The target is a HicA family toxin from Sphingomonas, part of a type II toxin-antitoxin system; the sequence used here may be one domain of it.

Target sequence: MTRIAKLYAAVLANPKTAITFAEFERLLRATGFVLVRIKGSHRHYDVPQVFTVLPDGKAVKVYLVRRFLEIVDEHGLHVEI

The starting binder is a nanobody: QVQLQESGGGLVQAGGSLRLSCAASRSLSSKTFMNWYRQPPGMQRELVATIGSRDRTSYADSVKGRFTISRDRARNTVYLQMNSLKPEDTGVYYCNALRLRIRSDNDPNYWGQGTQVTVSS

A model of the two together, with the target as the first chain:
């Protein structure tokens, strides 16, 4: 099972699962999000829709993980598991 | 609160089939992932299949072509049809529901207690 598949399985099981911001960005890129702009700590992704994320120290806040999962569901994004 | 109850596990010969059911105690919102995980003996729990709110499905490579996840919204039930079972499919199978939208601080994540599947050679 790939690192991405493990990350996705973990956040799907519990969005409160501790993952690093770097891991979260890998998950975004693996599902097709494209980083289009960095402004300060903010990372602006696009495709399929605008999604702005930022780190919480080395971590990521749960609401961003949940929003990612909502976008995956709404747009039918493919995640290799 | 929502309770999930798995059923349909048991002992089956390799090559056989089982259908697992996961009944929810009440209707879940339309914005809910329903998932099947399994835990093989002595191993970590792994994601097997997922069905999103628009019925898009995904499967682990190890079960593609053999397992099918489906849901019956009227019965608040999700199924896992398991065909061509192999000894390596042996484990405890867990149903999981992740609600994507909640109004309050409610826990969006529900787990069943699991059902044992044993595939003998």
């Amino acid at each position: 099972m790939t690192r991405i598949a493990k990350l996705y399985a973990a956040v799907l099981a519990n969005p409160k699962t501790a993952i690093t911001f770097a891991e979260f960005e890998r998950l975004l890129r693996a599902t097709g999000f494209v980083l289009v702009r960095i402004k300060g700590s903010h990372r602006h992704y696009d495709v399929p829709q605008v999604f702005t994320v930022l780190p919480d120290g080395k971590a990521v806040k749960v609401y961003l993980v949940r929003r990612f999962l909502e976008i995956v569901d709404e747009h039918g994004l493919h995640v290799e598991i | 609160q929502v309770q999930l109850q798995e059923s349909g596990g048991g002992l089956v010969q390799a090559g056989g089939s089982l259908r697992l059911s996961c009944a929810a105690s009440r209707s879940l919102s339309s914005k809910t992932f329903m998932n099947w995980y399994r835990q093989p003996p002595g191993m970590q729990r792994e994601l097997v299949a997922t069905i999103g709110s628009r019925d898009r499905t995904s499967y682990a490579d190890s079960v593609k072509g053999r397992f099918t996840i489906s849901r019956d919204r009227a019965r608040n039930t999700v199924y896992l049809q398991m065909n061509s079972l192999k000894p390596e499919d042996t484990g405890v199978y867990y149903c999981n529901a992740l609600r994507l939208r909640i109004r309050s601080d409610n826990d969006p994540n529900y787990w069943g207690q699991g059902t044992q599947v044993t595939v003998s050679s």

Numbering is sequential along each chain and follows no antibody scheme. The site spans a helical stretch of the target around A9, L12 and A13, another running through R66, L69, E70 and D73, and the loop from G76 to I81. All structures and changes in binding here are computed, and none is confirmed by measurement. Each step edits one binder residue in the current lead, which is initially the starting design.

## Step 1: L100→F

L100, in CDR3, packs against the target's L69, E70 and D73. Owing to L100→F, the complex is predicted to weaken sharply. The variant has no reliable pose, so its contacts are unknown, but a rigid ring may be too bulky against this helix.

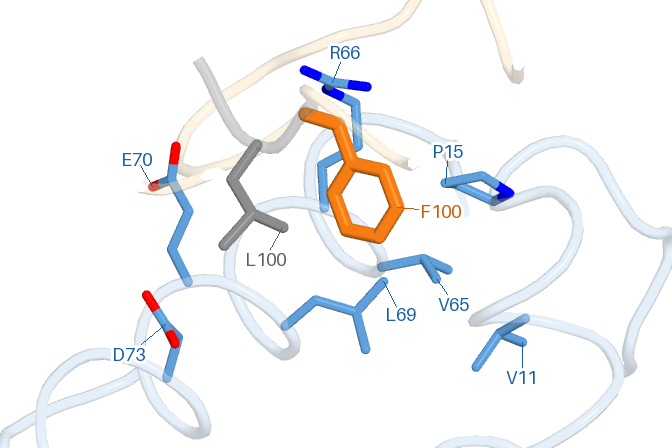
L100→F overlaid on the lead's pose near target L69, E70 and D73, with the old side chain gray, the new one orange and target residues blue. Here and below, any dashes link polar atoms that lie close in one sampled model; the text follows the consensus of the predictions, so the two can differ.

## Step 2: S58→N

S58, in CDR2, rests on the target's I81. Relative to the current lead, S58→N strengthens the predicted association, and the edit is carried forward. Asparagine keeps the I81 contact and adds a hydrogen bond to the backbone of target V79. Its longer polar side chain probably reaches a partner that serine cannot.

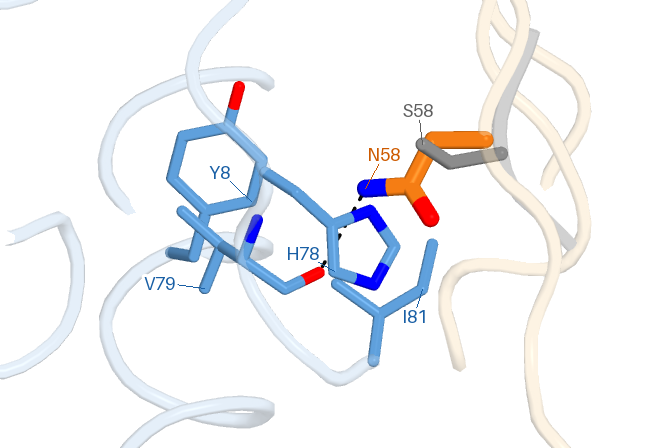
S58→N beside target Y8, H78, V79 and I81.

## Step 3: F33→G

In the current lead, F33 of CDR1 lies against the target's L12 and D73. F33→G yields a binder expected to grip far less firmly. No trustworthy pose emerges. Removing the ring likely leaves a gap where the binder bridges the two helical stretches.

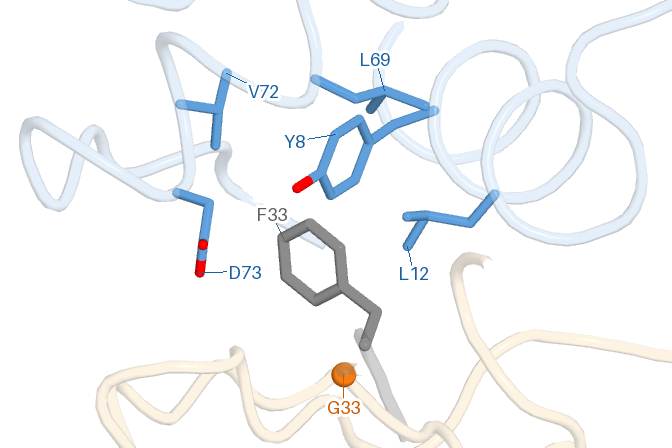
F33→G overlaid on the lead's pose near target L12, L69 and D73.

## Step 4: N96→G

N96, at the base of CDR3, only grazes the target's L12 and A13. Modelling N96→G suggests much poorer binding, with no settled pose. Such light contacts do not explain the loss; asparagine may instead support the shape of the loop.

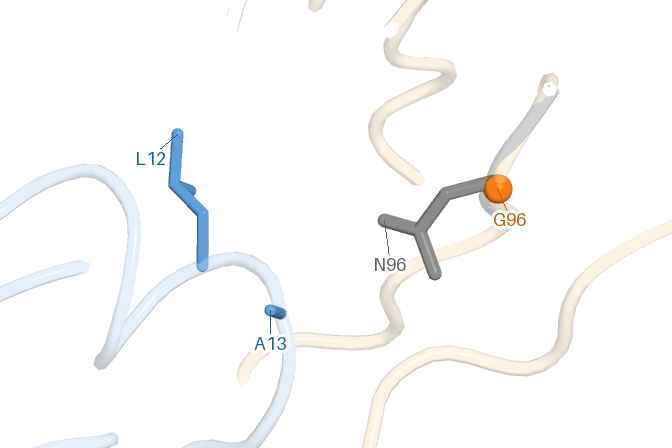
N96→G overlaid on the lead's pose near target L12 and A13.

## Step 5: T50→M

T50, in CDR2, makes marginal contact with the target's L12. With T50→M in place, the binder is predicted to bind much worse, and its placement becomes uncertain. A light contact need not mean spare room, and methionine may be too long here.

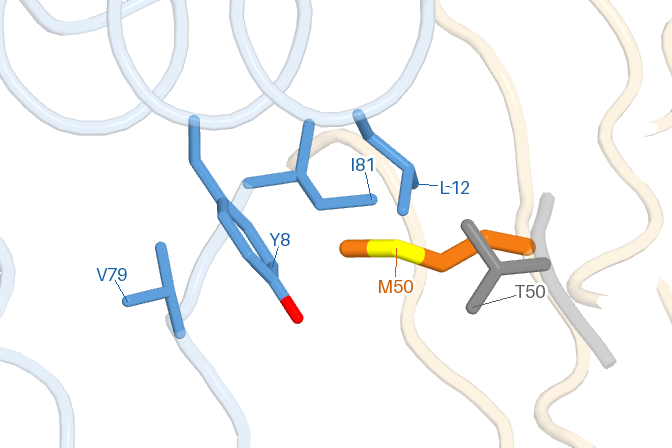
T50→M with target Y8, L12, V79 and I81.

## Step 6: S53→Y

S53, in CDR2, hydrogen-bonds to the target's D73 through both its backbone and its side chain. Once S53→Y is introduced, the binder becomes far weaker in the prediction and lacks a dependable pose. Tyrosine also has a hydroxyl, but probably holds it too far out to replace serine's close grip on the carboxylate.

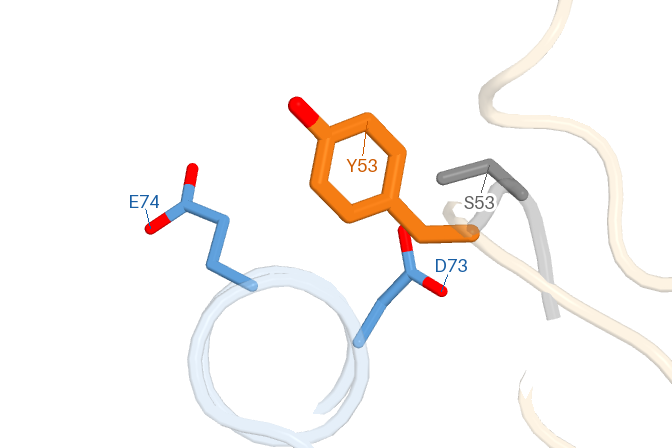
S53→Y overlaid on the lead's pose near target D73 and E74.

## Step 7: N58→L

The binder's N58 hydrogen-bonds to the backbone of target V79 and packs against I81. Owing to N58→L, the modelled complex weakens greatly, and its arrangement is unresolved. Leucine is similar in size but has no side-chain hydrogen-bonding groups, which suggests that polarity matters here.

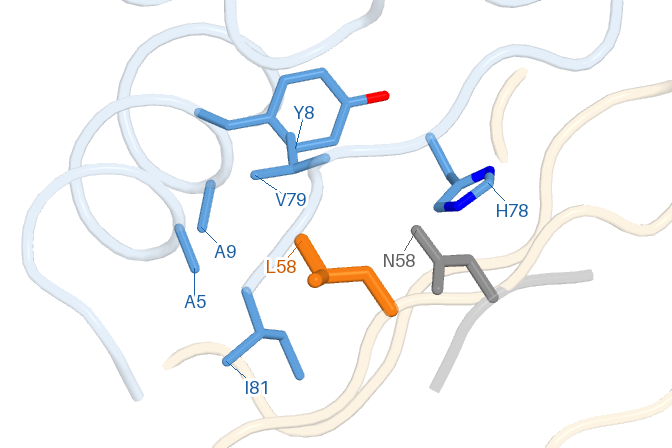
N58→L with target Y8, H78, V79 and I81.

## Step 8: T50→L

The binder's T50 just reaches the target's L12. Relative to the current lead, T50→L weakens the predicted association, though less than methionine does. Leucine brushes target Y8, L12 and I81 without packing firmly against them. Both replacements are larger and lack a hydroxyl, so either threonine's compactness or its polarity could be what counts.

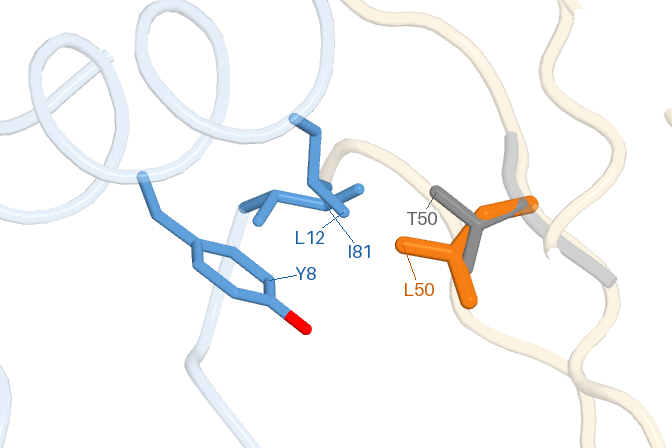
T50→L beside target Y8, L12 and I81.

## Step 9: G52→W

G52, in CDR2, has only a glancing contact with the target's D73. G52→W yields a binder predicted to hold the target much less firmly, with no convincing pose. The indole ring may push CDR2 away and disturb the bonds that neighboring S53 makes to D73.

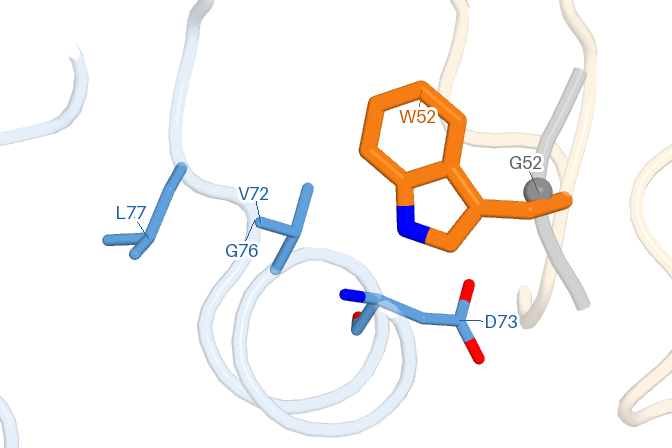
G52→W overlaid on the lead's pose near target V72, D73, G76 and L77.

## Step 10: N58→W

The binder's N58 links to the target's V79 backbone while touching I81. Modelling N58→W points to far poorer binding and leaves the pose in doubt. Tryptophan can donate a hydrogen bond, but its bulk likely prevents the right geometry. Together with serine and leucine, this suggests a need for a polar group at about asparagine's reach.

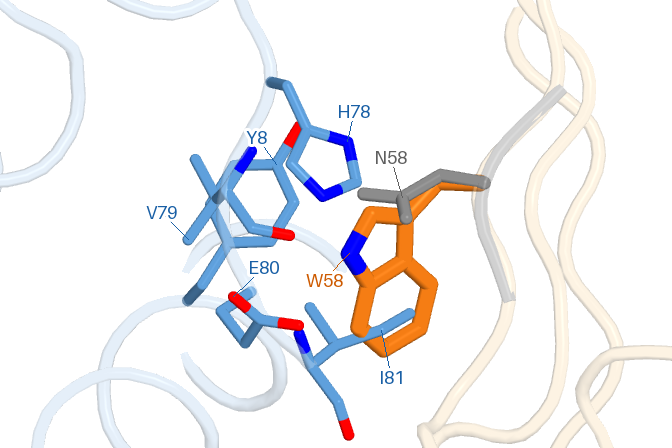
N58→W overlaid on the lead's pose near target H78, V79, E80 and I81.

## Step 11: F33→D

The ring of the binder's F33 contacts the target's L12 and D73. With F33→D in place, the binder is expected to bind much worse, and it cannot be placed reliably. Like glycine, aspartate probably leaves the ring's space unfilled. It would also put a negative charge near target D73.

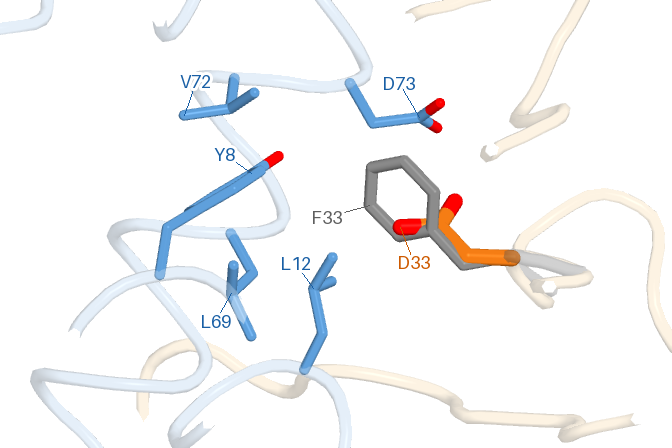
F33→D overlaid on the lead's pose near target L12, L69 and D73.

## Step 12: L98→P

L98, in CDR3, sits against the target's L12 and P15. Once L98→P is introduced, the predicted binding becomes far weaker, with no clear pose. Proline shortens the nonpolar reach, removes a backbone NH and restricts the loop, any of which could contribute.

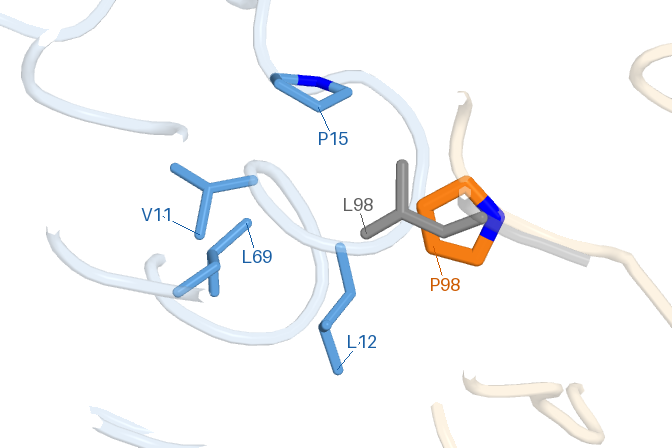
L98→P overlaid on the lead's pose near target V11, L12, P15 and L69.

## Step 13: L100→V

The binder's L100 lies across the target's L69, E70 and D73. Owing to L100→V, the complex is computed to weaken severely, and no firm pose is found. Valine may be too short to reach L69. Since the larger phenylalanine also fares badly, being hydrophobic seems insufficient.

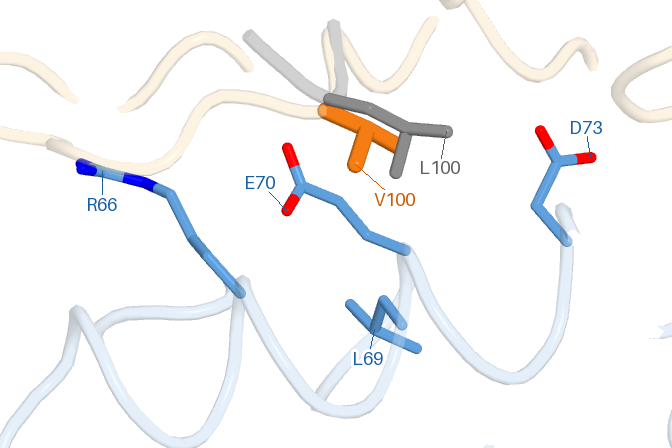
L100→V overlaid on the lead's pose near target R66, L69, E70 and D73.

## Step 14: N96→I

The binder's N96 lightly touches the target's L12 and A13. Relative to the current lead, N96→I greatly weakens the predicted association and leaves the binder's position unclear. The contacts again offer little explanation. Glycine and isoleucine both lack the side-chain amide, which may have a structural role within the nanobody.

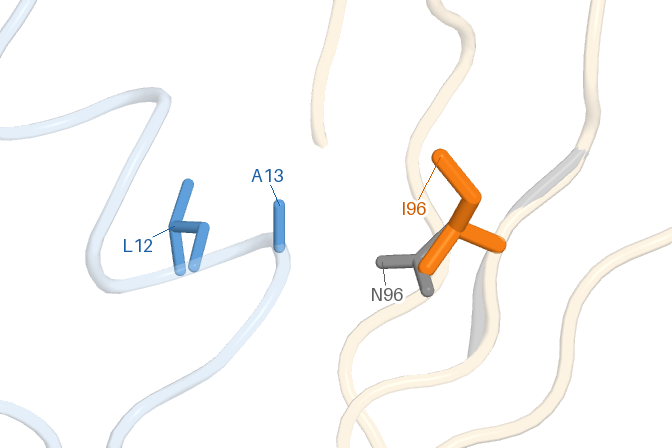
N96→I overlaid on the lead's pose near target L12 and A13.

## Step 15: R101→I

R101, in CDR3, forms a salt bridge with the target's E70. R101→I yields a binder expected to grip less firmly. Isoleucine hardly contacts E70, so it appears to give up the charge pairing with little in return.

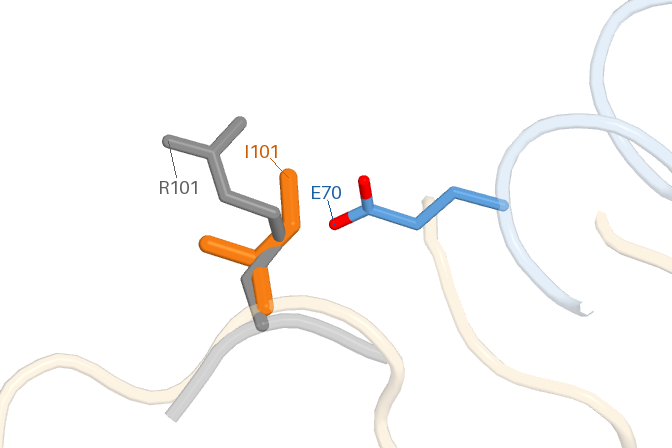
R101→I beside target E70.

## Step 16: R101→Y

The binder's R101 pairs its positive charge with the target's E70. Modelling R101→Y suggests better binding, and this variant becomes the current lead. Y101 packs against E70 and hydrogen-bonds to it through the binder's backbone, while the binder's I102 loses its packing on target R66. The salt bridge thus seems replaceable: a broad ring and a backbone bond can apparently compensate where isoleucine's faint contact cannot.

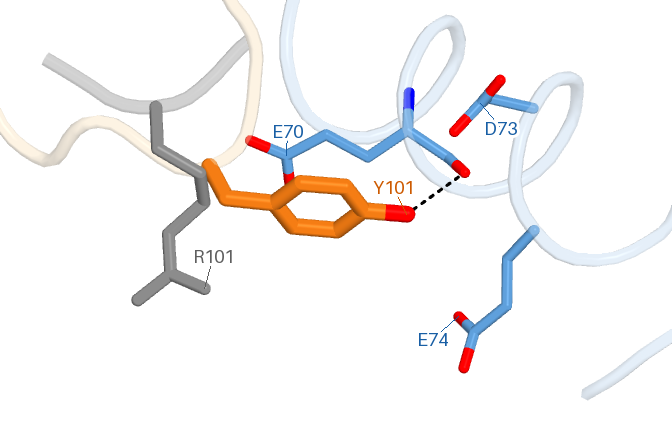
R101→Y with target E70, D73 and E74.

## Step 17: D107→S

D107, in CDR3, forms a salt bridge with the target's R66. With D107→S in place, the binder is predicted to bind worse. Serine only skims target K16 and R66. Short and uncharged, it probably offers no substitute for the carboxylate between these basic residues.

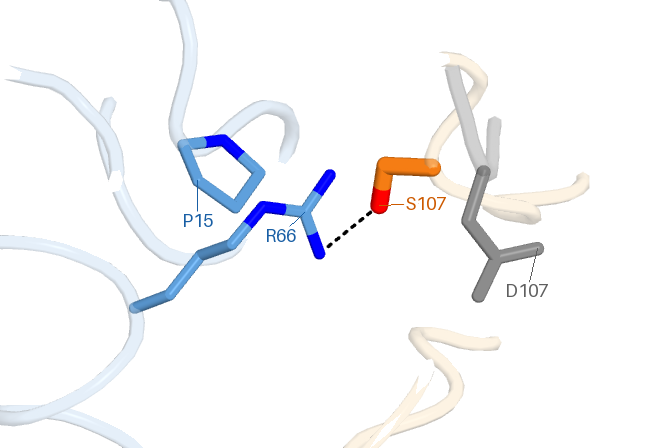
D107→S with target P15 and R66.

## Step 18: L100→I

The binder's L100 still rests on the target's L69, E70 and D73. Once L100→I is introduced, the binder is computed to be far weaker. Isoleucine keeps E70 and D73 but loses L69, which the binder's F33 now contacts, and the binder's D105 loses its backbone hydrogen bond to target K16. Isoleucine has leucine's size but branches nearer the backbone. With phenylalanine and valine also disfavored, leucine's particular shape seems to matter.

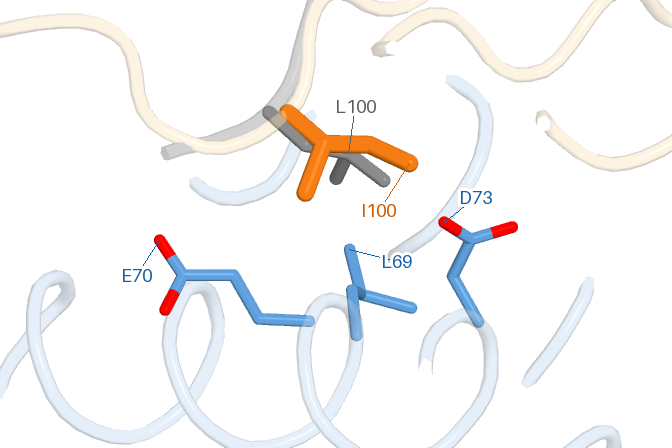
L100→I beside target L69, E70 and D73.

## The resulting design

The best design overall carries S58→N + R101→Y. It is predicted to bind far better than the starting nanobody, with moderate confidence in the modelled interface.

Final sequence: QVQLQESGGGLVQAGGSLRLSCAASRSLSSKTFMNWYRQPPGMQRELVATIGSRDRTNYADSVKGRFTISRDRARNTVYLQMNSLKPEDTGVYYCNALRLYIRSDNDPNYWGQGTQVTVSS

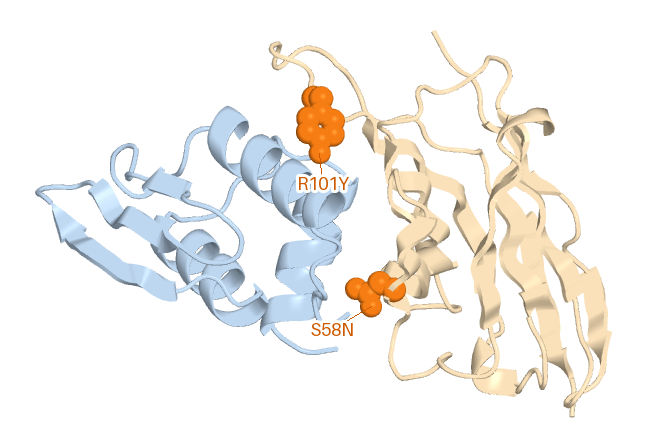
The whole final complex, with the target pale blue, the binder pale orange and the side chains changed from the start as orange spheres.

## What this target wants

The predictions favor close nonpolar packing around the target's L12 and L69, supplied by an aromatic ring at binder position 33 and leucines at 98 and 100. The binder's framework residues Y37, L47 and W111 extend the contact over target A9, L12, A13 and I81, although no edit tests them.

Around this core, the predictions favor precisely placed polar groups. The binder's S53 engages target D73, N58 bonds to the V79 backbone and, in the final model, to H78, and acidic D107 pairs with R66. Against target E70, tyrosine at binder position 101 is preferred to arginine, and arginine to isoleucine.

The edits to avoid, by these predictions, are added bulk at binder positions 50, 52 and 53, leucine or tryptophan at 58, loss of the ring at 33, proline at 98, loss of the charge at 107, and even conservative swaps at 100. The binder's T50, G52 and N96 are best kept, since replacing them is predicted to be costly despite how little they touch the target.